# Minibinder designs for a bacterial glutathione-dependent formaldehyde-activating enzyme

Target sequence: MHEAMTGGCLCGGVRYVATEVFDVVYCHCATCRRRSGAPVSLNLIVPKAAFALVQGEPSRFRSSAVGERCFCGTCGTPLFFVEDDGPFVSVSHGTLDQASRVLPKAHQWTGDGLSWFVLHDHLPRFADGRLSHPARR

Starting binder: SREIRRLKEESSRKKRAAGAEFIKDWREAEAKGEGEEELQRIREKYWRKKDRIEAKYSRKLEKQERKDARERKRRQ

Computed backbone of the complex, before any changes:
């Protein structure tokens, strides 16, 4: 049971709504680190049917054969990862209006994590992907 | 080519169907209170199915690309 969530980029040019949250996962992989510029990313996993852009259009970067990384072309905010044929949109947690109310459920790709960056929680840890195929990011 | 487009469309349809099945299975498991072992089995089933679809259509696409290339060469 999930409340509808809203969010957008720093400048307000791209806005979205997510009516269902399937999962909320820290990703320690090197791709997420490089894309976000942070030691770890936190992603909201939203079924495509529960996701809608409500204002603006993101710029898109095809980071691999399987999907696109979306960002605001005006302010640079990393927003989404969308797998071409997958069921989810992965939404950058930090772009949520309700970020303080959306709690992480797990860590994935911990085998790629920075050894000095340690979060002290009791969440399940997965050395590979919790929902995604190990070969993709 | 027309056959290349058809093969890509067919592959995409099968991958999307696999994703829908995954969401259904996962939601049912969570509703039943299944543990991480069952969730892992559901993930592995989904990953295997996607891998099978990708392998099948990668081979079909490679074969068709070679056929198309031979036909272009004959026309030259």
């Amino acid at each position: 049971m999930h409340e509808a969530m809203t969010g957008g980029c720093l400048c307000g040019g791209v806005r979205y709504v997510a009516t269902e949250v399937f999962d909320v996962v820290y990703c320690h992989c090197a791709t997420c680190r490089r894309r976000s510029g942070a030691p770890v990313s936190l992603n909201l996993i939203v079924p495509k049917a529960a996701f809608a852009l409500v204002q603006g259009e993101p710029s898109r970067f095809r980071s691999s054969a399987v999907g696109e990384r979306c960002f605001c072309g005006t302010c640079g905010t990393p927003l989404f990862f969308v797998e071409d044929d997958g069921p989810f949109v992965s939404v950058s947690h930090g772009t949520l209006d309700q970020a303080s109310r959306v709690l992480p459920k797990a860590h994935q790709w911990t085998g790629d994590g920075l050894s000095w960056f340690v979060l002290h929680d009791h969440l399940p840890r997965f050395a590979d992907g919790r929902l995604s195929h190990p070969a993709r990011r | 080519s027309r056959e290349i487009r058809r093969l890509k469309e067919e592959s995409s349809r099968k991958k999307r169907a696999a994703g829908a099945e995954f969401i259904k299975d996962w939601r049912e498991a969570e509703a039943k209170g299944e543990g991480e072992e069952e969730l892992q089995r559901i993930r592995e089933k989904y990953w295997r199915k996607k891998d099978r679809i990708e392998a099948k259509y990668s081979r079909k696409l490679e074969k068709q690309e070679r056929k198309d290339a031979r036909e272009r060469k004959r026309r030259q």

All structures here are predicted, and the effect of each substitution is judged from the modelled interface, not measured.

1. R16K/F22M/E36T/Y46N is predicted to diminish binding relative to the starting design, which remains the current lead. In that design, binder F22 on helix 1 rests against target F88 and L131, R16 lies against target D85, and E36 on helix 2 forms a salt bridge with target R130. Y46 only grazes the target. The mutant cannot be placed reliably, so lost aromatic packing and a lost charge pair are only possible causes.

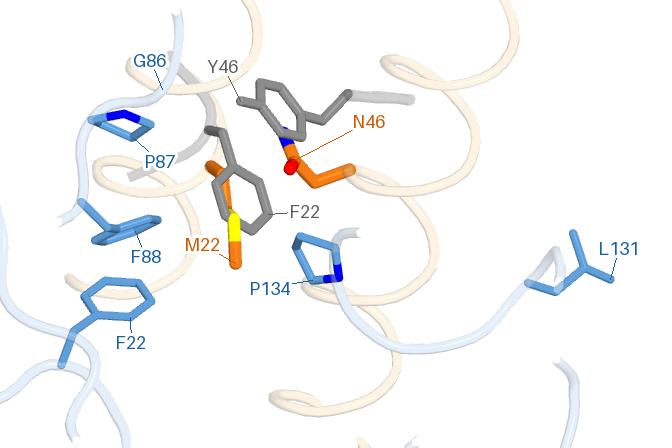
F22M and Y46N near target F88, L131, G86 and P87, with old side chains in gray, new ones in orange and target residues in blue. In every panel, a dashed line is a polar contact in that particular model; the text counts only contacts that most of the models share.

2. I23V leaves the modelled interface about as good as before and is not kept. The smaller valine retains isoleucine's contacts with target P87 and F88 and also meets target F22, while binder D51 loses its hold on target H133. This nonpolar patch seems to accept either β-branched side chain.

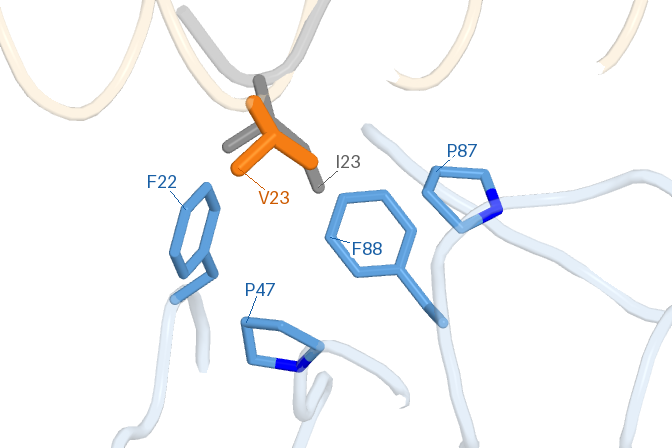
I23V beside target F22, P87 and F88.

3. With E36D/R43Y/Y46M/D51N, the modelled interface deteriorates. In the current lead, binder R43 hydrogen-bonds to the backbone of target R130, and D51 to target H133. Replacing both while shortening the acid at 36 may weaken the grip of helix 2 on this loop, but the mutant's placement is too uncertain to tell.

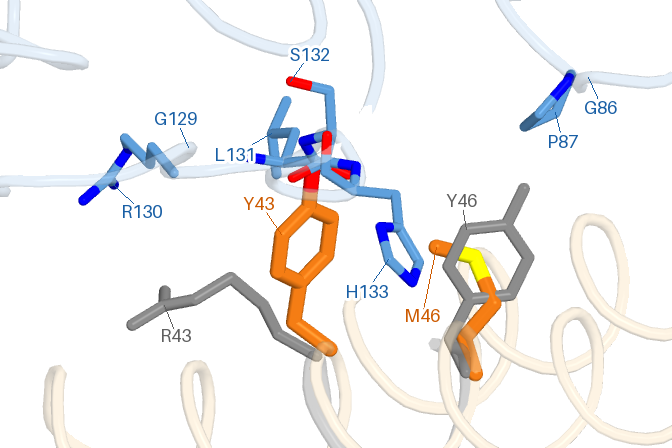
R43Y and Y46M, laid onto the earlier design's pose, near target G86, P87 and G129 to H133.

4. S12H/W26M/R27Y/D51S has a strongly negative predicted effect. It replaces the binder residues that hydrogen-bond to target D85 (S12) and H133 (D51), pair with target E20 (R27), and cover target F22 and L131 (W26). No dependable binding arrangement emerges, and no single substitution can be blamed.

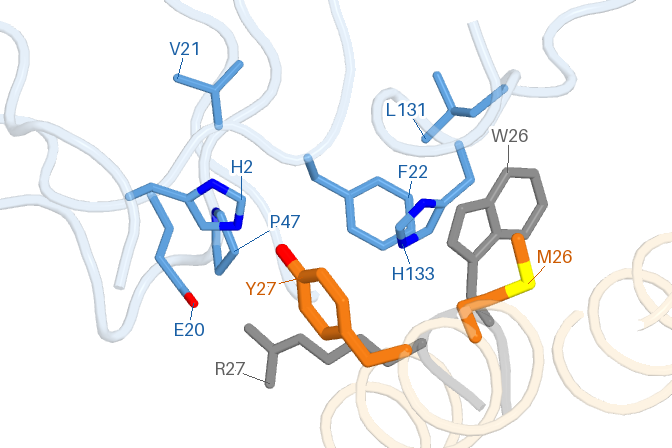
R27Y and W26M near target E20, F22 and L131.

5. G19F is predicted to diminish binding. Binder G19 in helix 1 just brushes target P87, whereas phenylalanine presses against P87 and F88, and the binder shifts. New contacts appear, including a salt bridge from binder E30 to target K105, but S12 and K15 lose contacts with target D85, and binder F22 leaves target F88. The ring apparently gains its packing by displacing the helix.

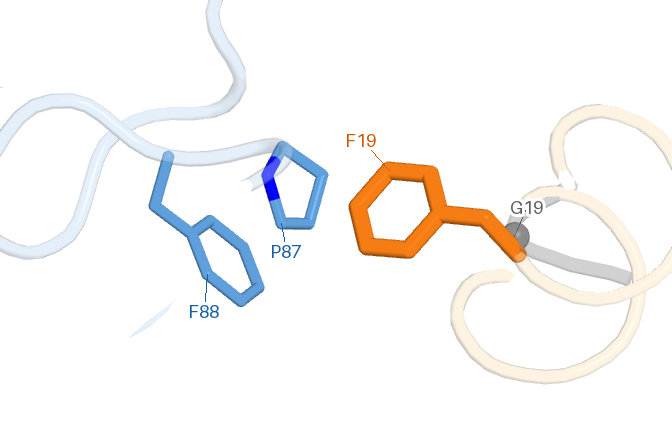
G19F at target P87 and F88, with the old binder laid onto the new pose.

6. The predicted effect of K15E/E36R/R43I/Y46R is negative. Two charge reversals remove the binder's salt bridges to target D85 and R130, although E15 still touches D85 and R36 settles against target F126. Isoleucine at 43 cannot make arginine's hydrogen bond to the target backbone, and R46 makes only glancing contacts. The lost polar pairings plausibly outweigh the new packing.

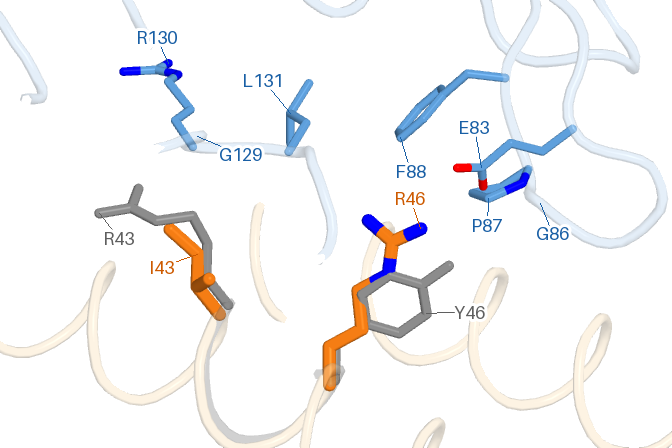
R43I and Y46R near target E83, P87, F88, R130 and L131.

7. With F22Y/R48A/K50R/K73G, the modelled interface improves, and this mutant becomes the current lead. Binder Y22 keeps its ring against target F88 and adds a hydrogen bond to the backbone of target L131, in place of phenylalanine's packing on that residue. R50 gives up lysine's salt bridge to target E83, but also avoids its unfavorable proximity to target R136. Positions 48 and 73 have no stable contact before or after. The new hydroxyl and the relieved repulsion are both reasonable explanations, though neither is tested alone.

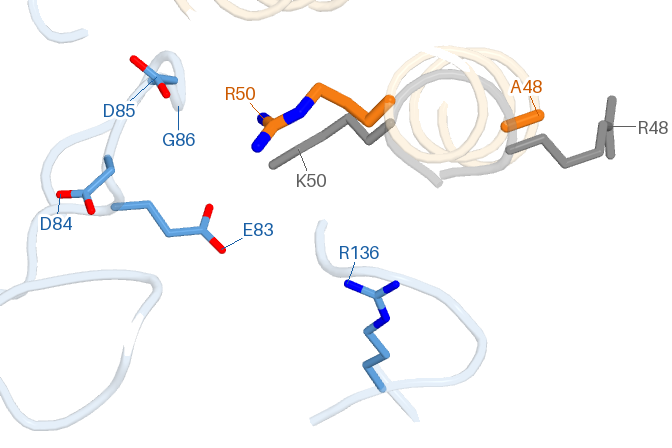
K50R and R48A, shown with target E83 to G86 and R136.

8. G19A is predicted to diminish binding sharply. It adds only a methyl group where the binder passes target P87, yet the model no longer settles on a complex. Glycine may let helix 1 approach especially closely. Size alone cannot be the explanation, since the much larger phenylalanine still docks, in a shifted position.

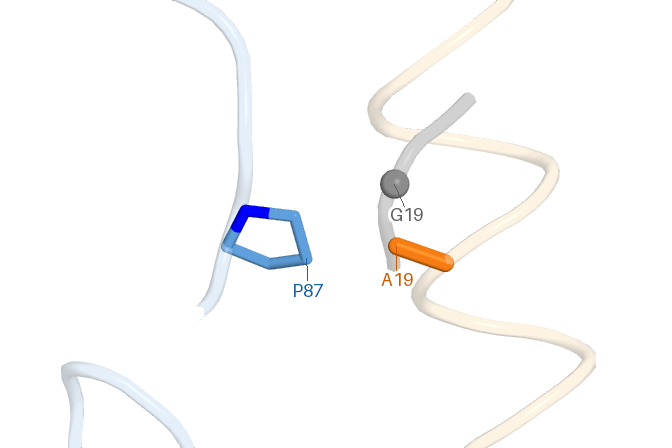
G19A next to target P87.

9. The modelled interface deteriorates greatly with I23L/R27Y/Y46H/R50H. Binder I23 had nestled among target F22, P87 and F88, and R27 had paired with target E20, while Y46 and R50 were peripheral. Leucine's different branching and tyrosine's lack of charge could both matter, but there is no trustworthy structure to check.

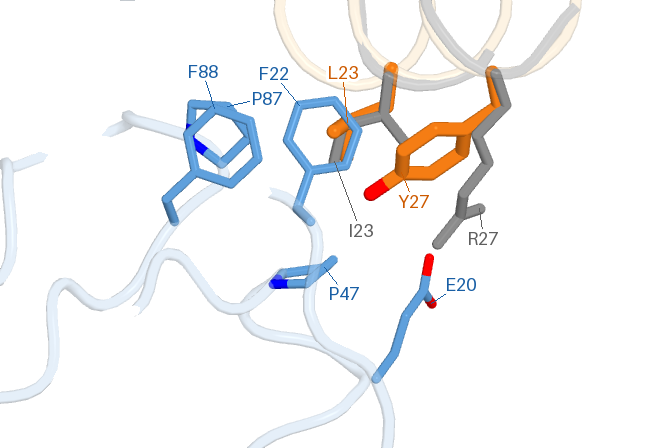
I23L and R27Y, laid onto the earlier design's pose, near target E20, F22, P87 and F88.

10. W47E has a strongly negative predicted effect. In the current lead, this helix 2 tryptophan lies against target P134. Glutamate finds no lasting contact, and the binder moves. As the only substitution here, it suggests that the broad indole ring helps seat the helix in a way a flexible acid cannot.

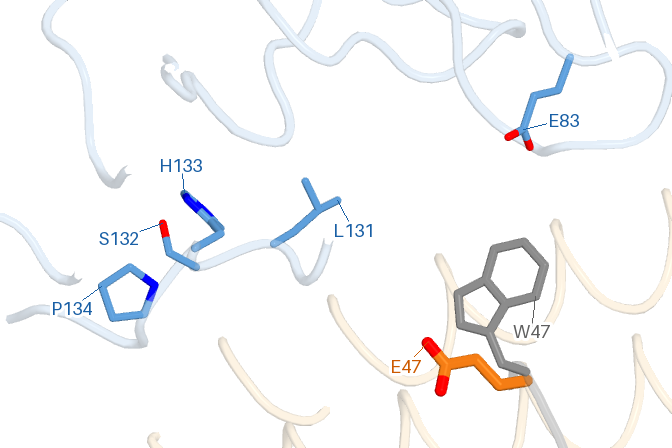
W47E near target L131 to P134.

11. R16L/R27Q/E36K/D51Y is predicted to diminish binding substantially. Binder L16 makes fuller contact with target D85 than arginine did, but Q27 cannot keep the salt bridge to target E20. K36 loses a faint contact with target F126. Y51 loses aspartate's hydrogen bond and packing with target H133, along with a salt bridge to target R136 present in this lead. Extra contact at 16 seems a poor exchange for these polar links.

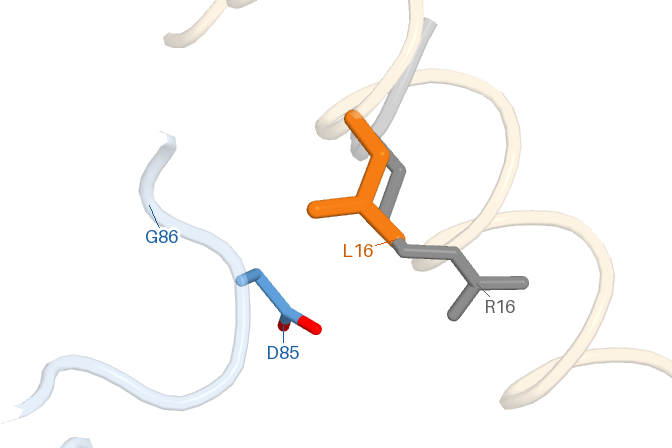
R16L beside target D85 and G86.

12. For G19M/R27Y/R43I/D51P, the predicted effect is strongly negative. The substitutions add bulk near target P87, remove the charges that pair with target E20 and R136, and shorten the side chain lying along target R130 and L131. Proline may also distort helix 2. With the docking unresolved, these remain suspicions.

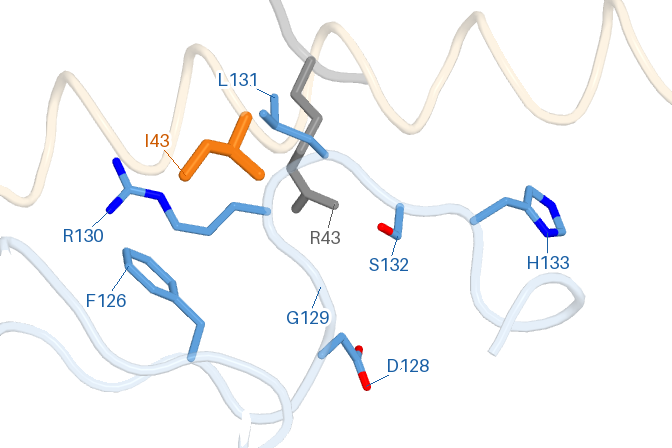
R43I near target G129, R130 and L131.

13. G19K/R27K/Y46N/W47D makes the modelled interface deteriorate severely. Lysine preserves the charge facing target E20, but the binder loses both the glycine beside target P87 and the tryptophan on target P134. No reliable complex is predicted, in keeping with the poor results of changing either of those positions alone.

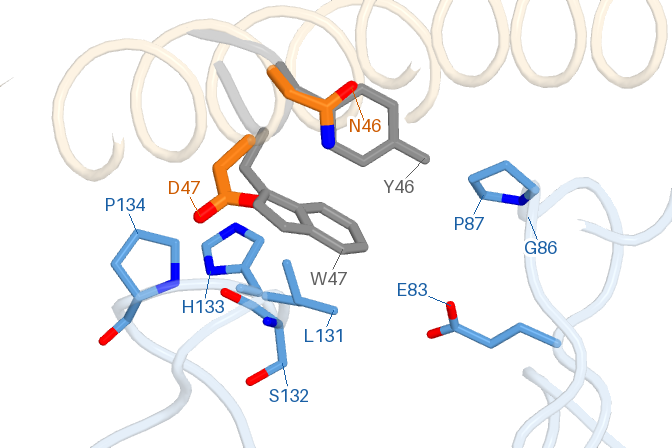
W47D and Y46N, laid onto the earlier design's pose, near target G86, P87 and L131 to P134.

14. K15E/R43K/Y46D/W47R is predicted to weaken binding greatly. It puts an acid where binder K15 met the acidic target D85, alters the side chain along target R130 and L131, and removes two aromatic rings from helix 2. Repulsion and lost packing are likely contributors, though the mutant's position is undetermined.

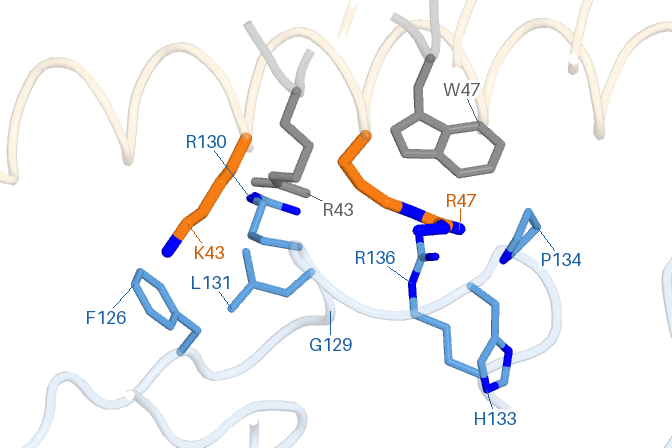
R43K and W47R near target R130, L131, H133 and P134.

15. S12A/I23L/K24R/W47M also has a large negative predicted effect, with no convincing placement on the target. Binder K24 had no regular contact, but A12 lacks the hydroxyl that bonded to target D85, and L23 reshapes the side chain facing target F88. Methionine at 47 is nonpolar but may be a poor stand-in for a flat ring on target P134.

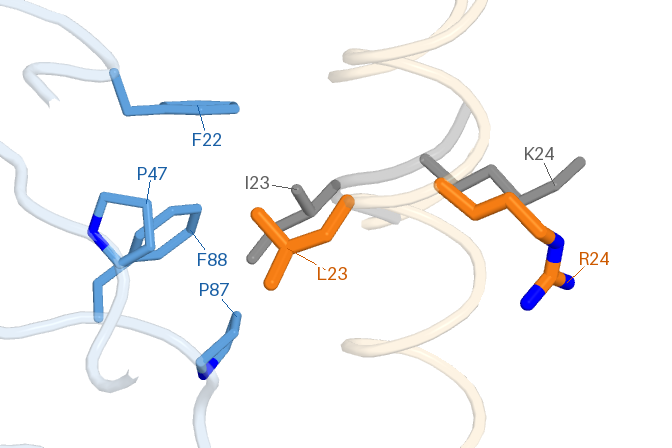
I23L and K24R, shown with target F22, P87 and F88.

16. E44N is predicted to boost binding and is carried forward as the current lead. Glutamate at this helix 2 position made no persistent contact, and asparagine only skims target P134. The gains lie elsewhere: binder Y22 now rests against target L131, Q40 meets target F126, and R43 forms a salt bridge with target D128. Removing a negative charge may free the neighboring R43 or let the helix settle, but the contacts at 44 do not explain the result.

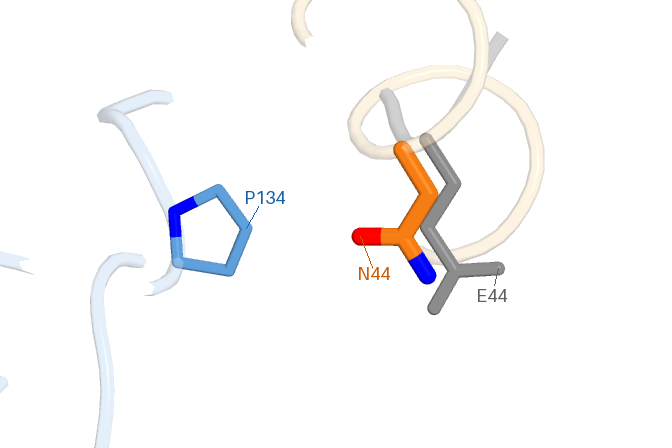
E44N next to target P134.

17. With L39F, the modelled interface deteriorates. Binder L39 lightly touches target R130, while phenylalanine makes no consistent contact. On the other helix, Y22 loses its hydrogen bond and packing with target L131, and W26 also loses contact with L131. The larger ring may disturb how the helices present these residues.

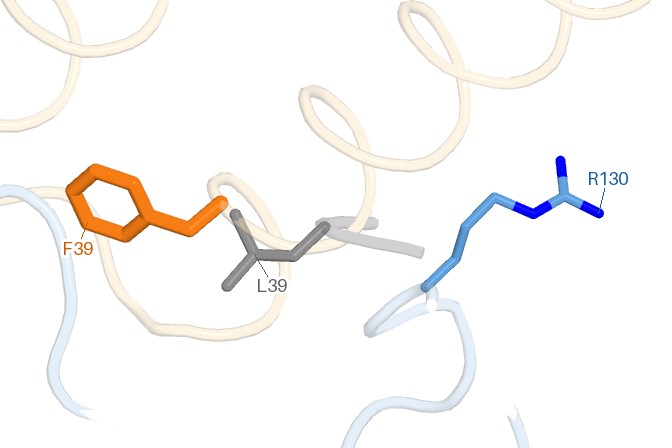
L39F near target R130.

18. S12A/R43E/W47F/R59K is predicted to diminish binding markedly. Binder A12 loses the hydrogen bond to target D85, although K15 gains a salt bridge there. E43 reaches the backbone of target L131 but forfeits arginine's links to target D128 and G129. In this lead, W47 spans target E83 and S132 to P134 and hydrogen-bonds to the loop backbone, whereas phenylalanine, lacking the indole NH, merely grazes L131. Position 59 stays out of contact. Binder Y22 and D51 also lose hydrogen bonds, suggesting a general loosening.

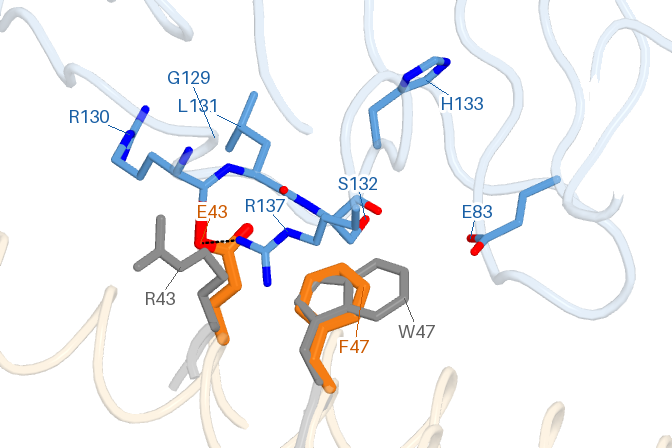
R43E and W47F near target E83 and G129 to H133.

The best design is mutant 16, which carries F22Y/E44N/R48A/K50R/K73G relative to the start. Its modelled interface is confident and far better than the original.

Final binder: SREIRRLKEESSRKKRAAGAEYIKDWREAEAKGEGEEELQRIRNKYWAKRDRIEAKYSRKLEKQERKDARERGRRQ

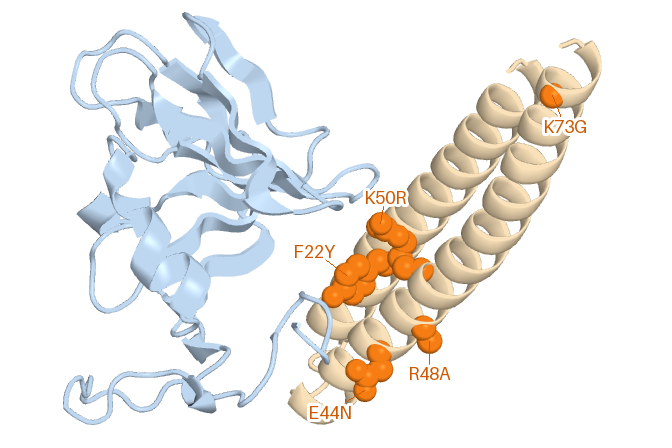
The final complex, with the target in pale blue, the binder in pale orange and side chains that differ from the start as orange spheres.

The predictions favor a binder that covers the target's nonpolar patch of F22, P87, F88 and L131 while hydrogen-bonding to the backbone of its loop from G129 to S132. On binder helix 1, that means tyrosine at 22, isoleucine or valine at 23, tryptophan at 26 and glycine at 19, flanked by S12 and K15 facing target D85 and R27 facing target E20. On helix 2, it means tryptophan at 47 against the loop, arginine at 43 for target D128, glutamate at 36 for target R130, glutamine at 40 against target F126 and aspartate at 51 for target H133.

Single substitutions give the firmest guidance: keep binder G19 and W47, prefer asparagine to glutamate at 44, and avoid phenylalanine at 39. The other preferences rest mostly on modelled contacts and combined substitutions. These argue against removing or reversing the paired charges, and for caution at binder Y46, whose contact is slight but whose replacement always accompanies a worse prediction.